A binder for this site has to cover exposed hydrophobic side chains while accommodating the charged groups around them. The target is a polymerase nucleotidyl transferase domain-containing protein from Chlorobaculum, and the binder is an 82-residue minibinder. All structures and outcomes here are computed predictions, not measurements.

Target sequence: MNIEDHLDKLNEACKRFNIRRLYLVGSFASGKNTEKSDVDFLVSFNDLSTDGIADRYFGFLDFLKEELHEDVDLIEESAIKNPFFRNSINRNRKLIYG

Starting binder: GDEEVEEAVELVEELIEAFKEGSEEYSDEELEELAELIKDLLEENGFEGKIRRRKGRLIILFIDKNGKLAYVFRAKFKMKKQ

Computed backbone of the complex, before any changes:
């Protein structure tokens, strides 16, 4: 899977789900991915809440899995509580939208 | 704050651990009951719980009183054979 083949649809979906920012993170961002790797994303949502956060989270997660045909881990920025994990994620992130 | 989230996470962990005692496999009905218990537990502790289940996989969103996503909890269960 090559993320660059999906950028147009990813950007369209980010607009649809009212996403503030999306990064590719983890092994796919660093280029160390294997056949068994999940595709990891770091997301933040706009605070405007005409749609509930749950519908946006789950809807976007479903879109990612369907579009990429991969297992996806969708990490929400404000929900990260471990500072070591946060620092690890931020080292090799690639901006997709925002 | 963060202490309230950590306490809620611990309570959900304890509930799931208790639910897993004595069983290795679960039905759809059992996991729907667990999901309702988790929602009730989160509401008692100041959060709205939104849960998505796909067979034995649960994703639990802890939503705070401001409507913001405070935590994402993931759990896996082995399903009973059909």
């Amino acid at each position: 899977m090559n993320i660059e083949d999906h950028l147009d649809k990813l950007n369209e979906a980010c607009k649809r789900f009212n996403i503030r920012r999306l990064y590719l993170v983890g092994s796919f961002a660093s280029g160390k991915n294997t056949e068994k790797s999940d595709v990891d994303f770091l997301v933040s949502f706009n605070d405007l809440s005409t749609d509930g956060i749950a519908d946006r989270y789950f809807g976007f997660l479903d879109f990612l899995k369907e579009e990429l045909h991969e297992d996806v881990d969708l990490i929400e920025e404000s929900a990260i509580k471990n500072p070591f994990f946060r620092n690890s994620i931020n080292r090799n992130r690639k901006l997709i939208y925002g | 704050g963060d202490e309230e989230v950590e306490e809620a996470v611990e309570l959900v962990e304890e509930l799931i651990e208790a639910f897993k005692e004595g069983s290795e496999e679960y039905s759809d009905e059992e996991l729907e009951e667990l999901a309702e218990l988790i929602k009730d537990l989160l509401e008692e502790n100041g959060f709205e719980g939104k849960i998505r289940r796909r067979k034995g996989r649960l994703i639990i969103l802890f939503i705070d009183k401001n409507g913001k996503l405070a935590y994402v909890f993931r759990a896996k269960f082995k399903m009973k054979k059909q």

The binder's sheet and an adjoining loop lie against a target helix bearing Ile53, Ala54, Tyr57, Phe58 and Asp62. They also reach the target strand carrying Asp73 and Glu76, and the stretch beyond it to Lys81.

## Design 1: S27T and A70V

The binder's loop residue Ser27 has no steady contact, while Ala70, on its third strand, grazes the target's Ala79 and Lys81. Swapping in S27T and A70V is predicted to leave binding about equally good. Thr27 stays uninvolved, and Val70 hydrogen-bonds to the target's Lys81 through the backbone, which needs no particular side chain. The starting design stands.

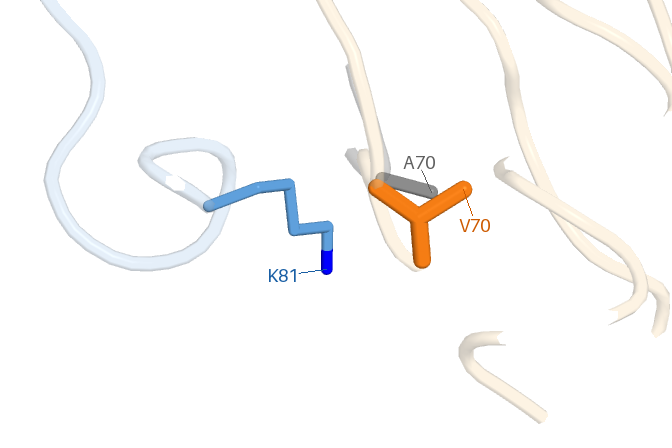
A70V beside the target's Lys81, with the old side chain gray, the new one orange and target residues blue. Dashes in these pictures mark polar contacts in a single prediction; the text follows the consensus of the predictions, so the two can differ.

## Design 2: K50N and L61I

Lys50, on the binder's first strand, rests on the target's Ala54, and Leu61, on the second, covers Ala54, Tyr57 and Phe58. With K50N and L61I, the predicted hold loosens. Asn50 keeps its contact and the binder's Leu69 gains Ile53, but Ile61 loses Ala54. Branching nearer the backbone may fit this patch less well, though either mutation could be responsible.

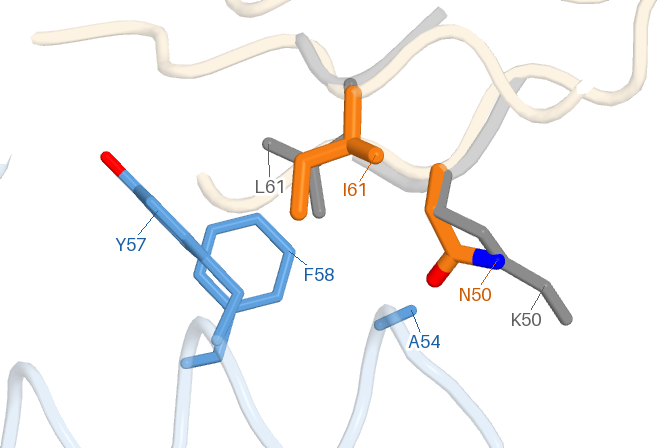
L61I and K50N with the target's Ala54, Tyr57 and Phe58.

## Design 3: L61F and I63E

Binder Leu61 lies on that same patch, and its strand neighbor Ile63 touches the target's Ile53. In this model, L61F and I63E appear to leave the binder far worse at binding. No reliable placement emerges. The ring may be too bulky, or the carboxylate unwelcome beside a hydrocarbon side chain.

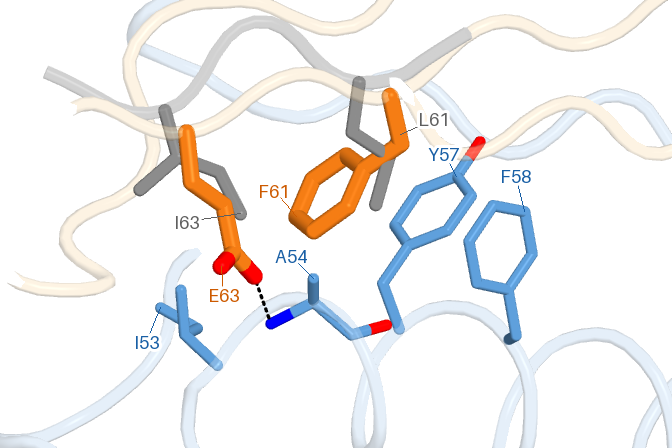
L61F and I63E with the target's Ile53, Ala54, Tyr57 and Phe58.

## Design 4: K68R and L69E

In the binder's loop, Lys68 brushes the target's Asp47, while Leu69 lies against Tyr57 and Glu76 and makes a backbone hydrogen bond to Ser78. The K68R and L69E variant is expected to bind far more weakly than the best design so far. Its position is uncertain. I suspect Glu69, which would bring negative charge up to the target's Glu76, more than the conservative change beside it.

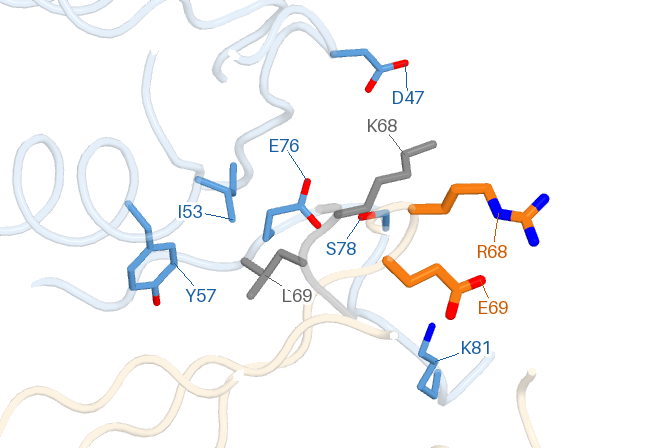
L69E and K68R laid onto the earlier pose, with the target's Asp47, Ile53, Tyr57, Glu76, Ser78 and Lys81.

## Design 5: L69I and V72I

Binder Leu69 shares the target's Tyr57 with Val72, on the third strand. Swapping in L69I and V72I is predicted to make a stronger binder. Ile69 adds the target's Ile53 to the leucine's contacts, and Ile72 extends to Glu76 and Ala79. Elsewhere, binder Val5 meets Lys81, while Ile63 loses Ile53 and Arg74 loses its hydrogen bond to Tyr57. Fuller packing around the tyrosine probably outweighs those losses. Both mutations carry forward in the best design so far.

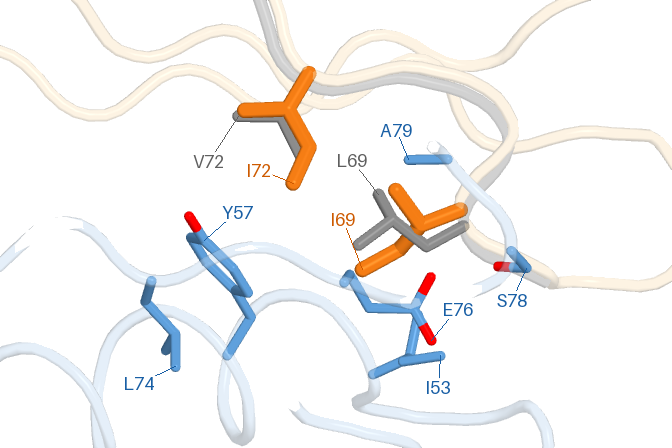
L69I and V72I with the target's Ile53, Tyr57, Leu74, Glu76, Ser78 and Ala79.

## Design 6: R52N and I72D

Arg52, on the binder's first strand, lies across the target's Phe58 and forms a salt bridge with Asp62; Ile72 covers Tyr57, Glu76 and Ala79. With R52N and I72D, the modelled hold loosens greatly. Asn52 keeps only Phe58, and Asp72 trades its packing for a hydrogen bond to the Glu76 backbone. That is probably poor payment for uncovering the tyrosine and pairing two acids.

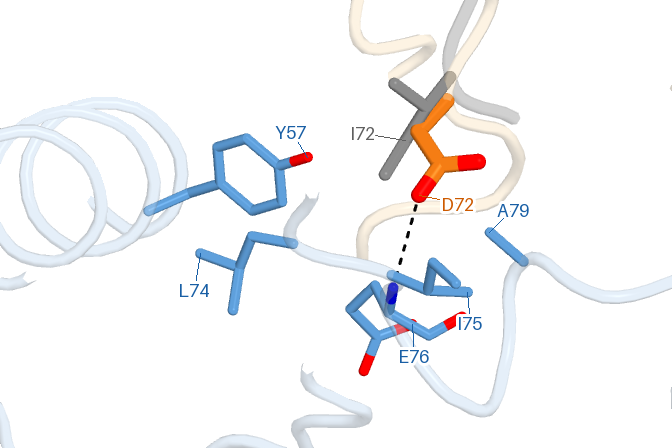
I72D with the target's Tyr57, Leu74, Ile75, Glu76 and Ala79.

## Design 7: R52F and I69R

Binder Arg52 spans the target's Phe58 and Asp62, and Ile69 nestles among Ile53, Tyr57 and Glu76. In this model, R52F and I69R appear to make binding much worse. The binder finds no convincing position. Although arginine could in principle pair with Glu76, its long, charged side chain probably suits this largely nonpolar spot badly. Phe52 may contribute too.

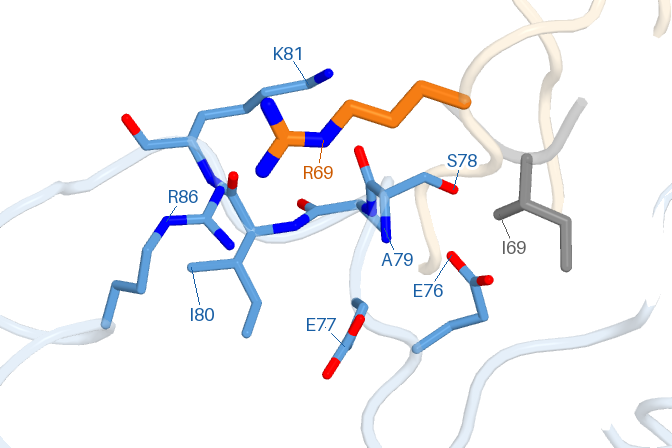
I69R laid onto the earlier pose, with the target's Glu76 through Lys81 and Arg86.

## Design 8: K68H and I72E

Binder Lys68 now forms a salt bridge with the target's Asp47, and Ile72 sits against Tyr57, Glu76 and Ala79. The K68H and I72E variant is expected to bind far more weakly. His68 touches and hydrogen-bonds to Asp47. Glu72 keeps the isoleucine's partners, adds Ile75 and bonds to the Glu76 backbone. Those extra contacts likely cannot pay for partly burying a carboxylate beside another, and the lost salt bridge may add to the cost.

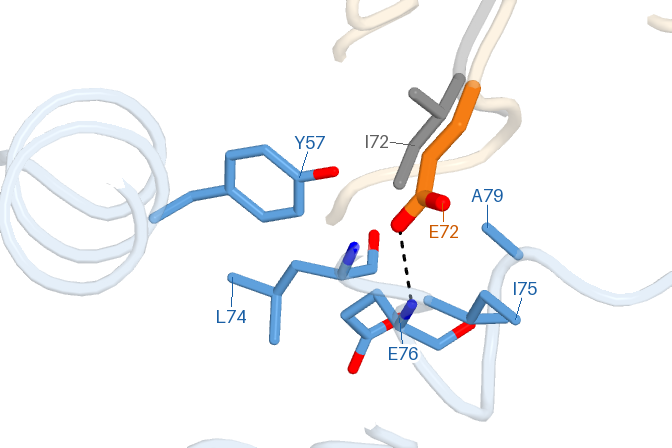
I72E with the target's Tyr57, Leu74, Ile75, Glu76 and Ala79.

## Design 9: I69N and A70T

Binder Ile69 contacts the target's Ile53, Tyr57 and Glu76, and Ala70 now has a backbone hydrogen bond to Lys81. Swapping in I69N and A70T is predicted to give a much weaker binder. No dependable arrangement is found. Since position 70 accepted the similarly shaped valine earlier, the polar amide at 69 is the likelier cause.

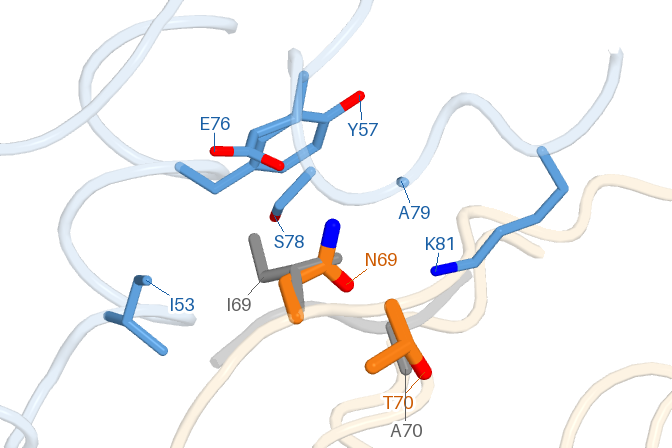
I69N and A70T laid onto the earlier pose, with the target's Ile53, Tyr57, Glu76, Ser78, Ala79 and Lys81.

## Design 10: D2Y and L61R

Asp2, in the binder's first helix, now only skims the target's Lys81, while Leu61 covers Ala54, Tyr57 and Phe58. With D2Y and L61R, the predicted hold loosens sharply. The docking becomes uncertain, plausibly because Arg61 forces a charge onto a hydrophobic patch.

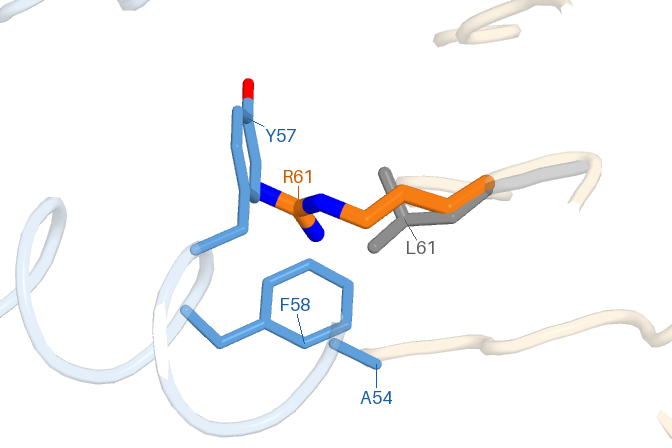
L61R laid onto the earlier pose, with the target's Ala54, Tyr57 and Phe58.

## Design 11: A70V and Y71A

Binder Ala70 and Tyr71 both meet the target's Lys81, one through a backbone hydrogen bond and the other by packing. In this model, A70V and Y71A appear to leave the binder worse at binding. Both new residues make only glancing contact, and binder Val5 also leaves Lys81, although Ile63 regains Ile53. Shrinking position 71 to a methyl group may unsettle this edge.

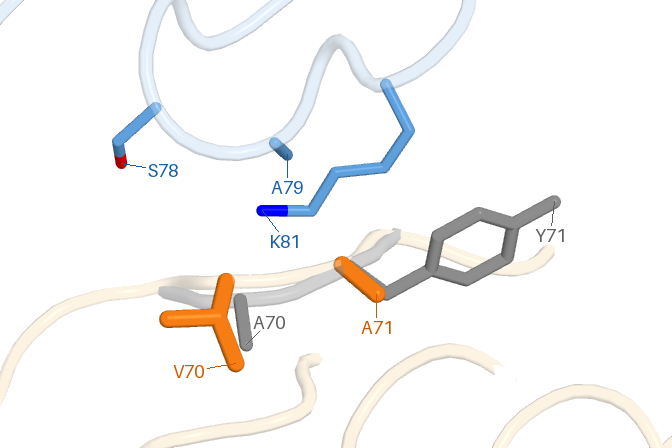
A70V and Y71A with the target's Ser78, Ala79 and Lys81.

## Design 12: I72L and R74Y

Binder Ile72 touches the target's Tyr57, Glu76 and Ala79; further along the strand, Arg74 forms a salt bridge with Asp73 and bonds to the Leu74 backbone. The I72L and R74Y variant is expected to bind far more weakly. Leu72 retains only Tyr57, and Tyr74 hardly engages the target. Thinner packing and the missing charge pair could each explain it.

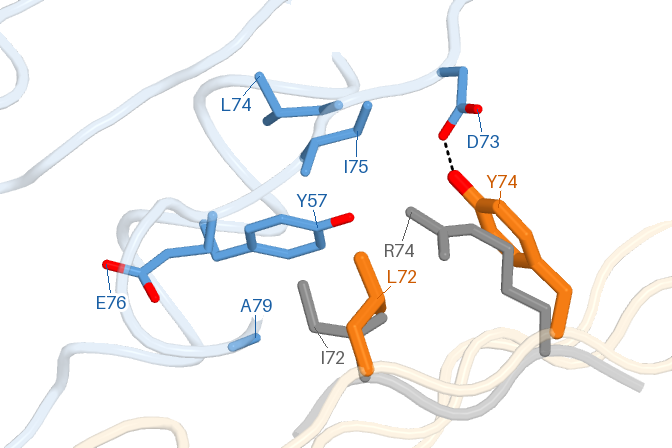
R74Y and I72L with the target's Tyr57, Asp73 through Glu76, and Ala79.

## Design 13: R52L and Y71M

Binder Arg52 engages the target's Phe58 and Asp62, and Tyr71 leans on Lys81. Swapping in R52L and Y71M should, by prediction, leave binding about level. Leu52 keeps Phe58 without the salt bridge, and Met71 just grazes Ala79 and Lys81. This suggests that neither the charge at 52 nor the ring at 71 is essential. Neither mutation is kept.

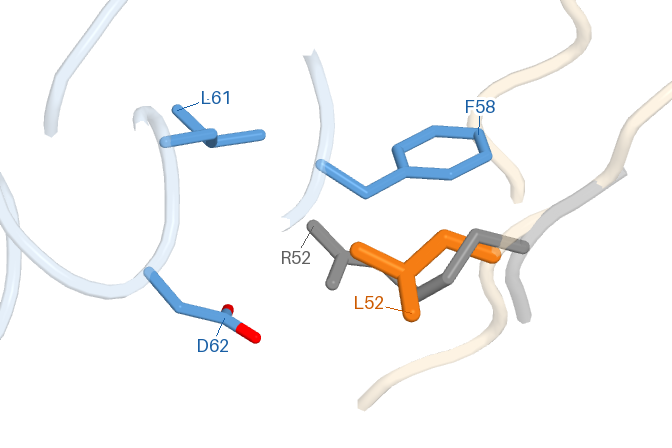
R52L with the target's Phe58, Leu61 and Asp62.

## Design 14: R54E and Y71R

Arg54, on the binder's first strand, pairs with the target's Asp62, while Tyr71 rests against Lys81. With R54E and Y71R, the computed hold loosens greatly. Glu54 finds a new salt bridge with the target's Lys65, and Arg71 makes only fleeting contact. Each mutation puts a like charge near the old partner, which probably outweighs the new pairing.

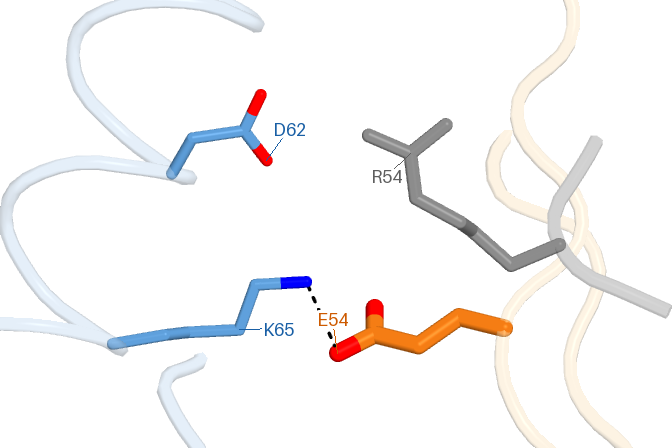
R54E with the target's Asp62 and Lys65.

## Design 15: D2W and G67Y

Binder Asp2 brushes the target's Lys81, and the loop residue Gly67 brushes Thr50 and Ile53. In this model, D2W and G67Y appear to worsen binding. Trp2 settles on Lys81 and Tyr67 on Thr50 and Asp51, so the contacts do not explain the decline. Perhaps the loop needs glycine's backbone freedom.

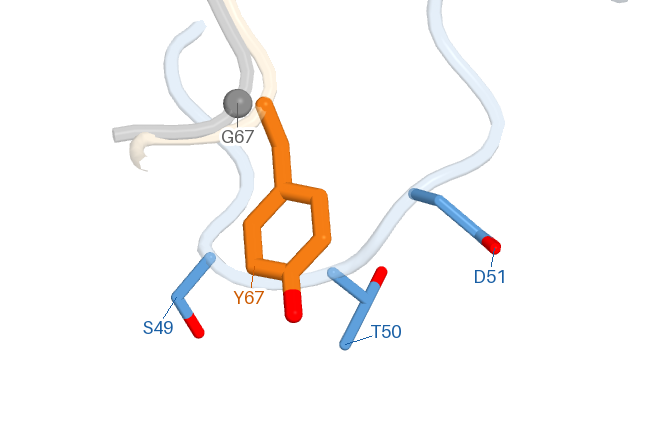
G67Y with the target's Ser49, Thr50 and Asp51.

## Design 16: R52E and I69M

Binder Arg52 contacts the target's Phe58 and Asp62, and Ile69 contacts Ile53, Tyr57, Glu76 and Ser78. The R52E and I69M variant is expected to bind far more weakly. Met69 preserves all of the isoleucine's contacts, whereas Glu52 keeps only Phe58. Because neutral leucine was tolerated at 52, repulsion from the target's Asp62 seems likelier than the lost salt bridge alone, though methionine may also fit less snugly.

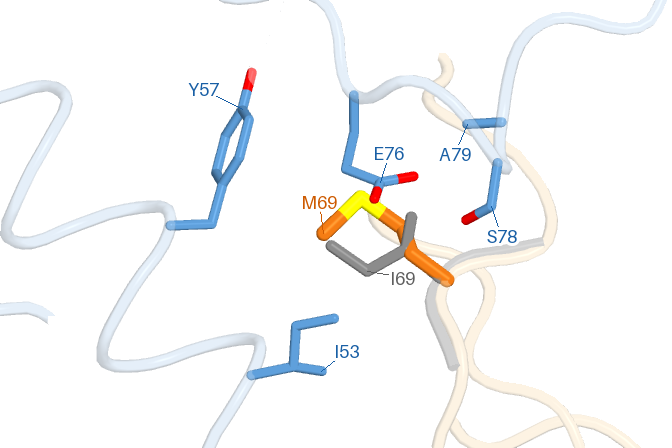
I69M with the target's Ile53, Tyr57, Glu76, Ser78 and Ala79.

## Design 17: I69R and I72V

The binder's Ile69 and Ile72 both press on the target's Tyr57 and Glu76. Swapping in I69R and I72V is predicted to leave a far weaker binder. The model cannot place it reliably. Val72 was compatible with docking in the starting design, so suspicion falls again on Arg69.

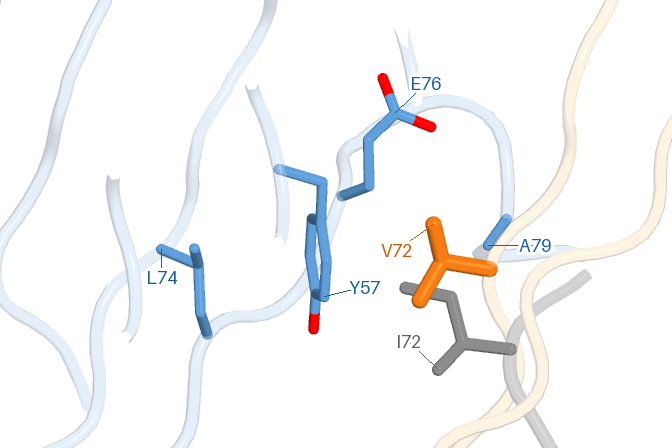
I72V with the target's Tyr57, Leu74, Glu76 and Ala79.

## Design 18: R52Q and R74K

Binder Arg52 lies on the target's Phe58 and pairs with Asp62, while Arg74 pairs with Asp73 and bonds to the Leu74 backbone. With R52Q and R74K, the predicted hold tightens. Gln52 keeps Phe58 and hydrogen-bonds to Asp62; Lys74 keeps the salt bridge but drops the backbone bond, and binder Val5 leaves Lys81. The contacts alone do not explain the gain. Glutamine may satisfy Asp62 without crowding positive charge near binder Arg54 and target Lys65, but neither mutation is tested alone. Both are kept.

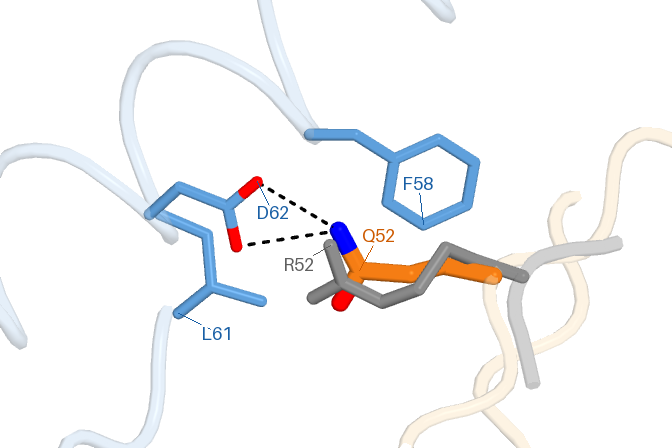
R52Q with the target's Phe58, Leu61 and Asp62.

## What this target asks of a binder

The best design overall carries R52Q, L69I, V72I and R74K. It has a confidently modelled interface and is predicted to bind far better than the starting design.

Final binder: GDEEVEEAVELVEELIEAFKEGSEEYSDEELEELAELIKDLLEENGFEGKIQRRKGRLIILFIDKNGKIAYIFKAKFKMKKQ

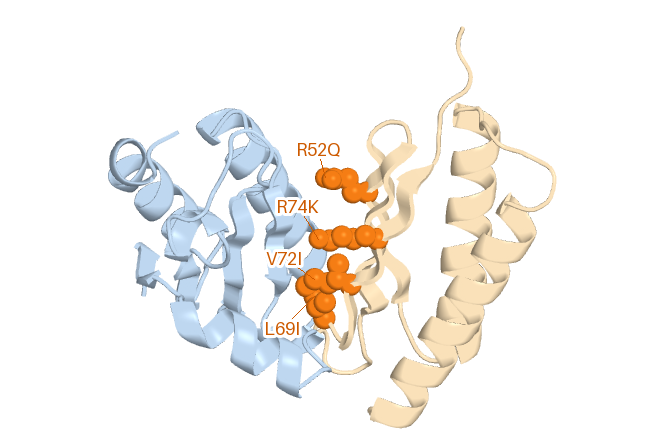
The final complex, with the target pale blue, the binder pale orange and side chains that differ from the start as orange spheres.

The predictions favor aliphatic cover for the target's Ile53, Ala54, Tyr57 and Phe58, supplied by binder Ile59, Leu61, Ile69 and Ile72, with Lys50 also resting on Ala54. Shape seems to matter, with leucine preferred at 61 and isoleucine at 69 and 72. Backbone hydrogen bonds from binder positions 69 and 70 to the target's Ser78 and Lys81 secure one edge.

Around that center, the predictions favor partners for the target's acids: binder Arg54 and the neutral Gln52 for Asp62, and Lys74 for Asp73. They disfavor charged or polar side chains at binder positions 61, 69 and 72, acids facing Asp62, and large rings added at the rim merely to gain contact. Since every mutation is tested with a partner, these preferences remain inferences, firmest where several designs agree, as at position 69.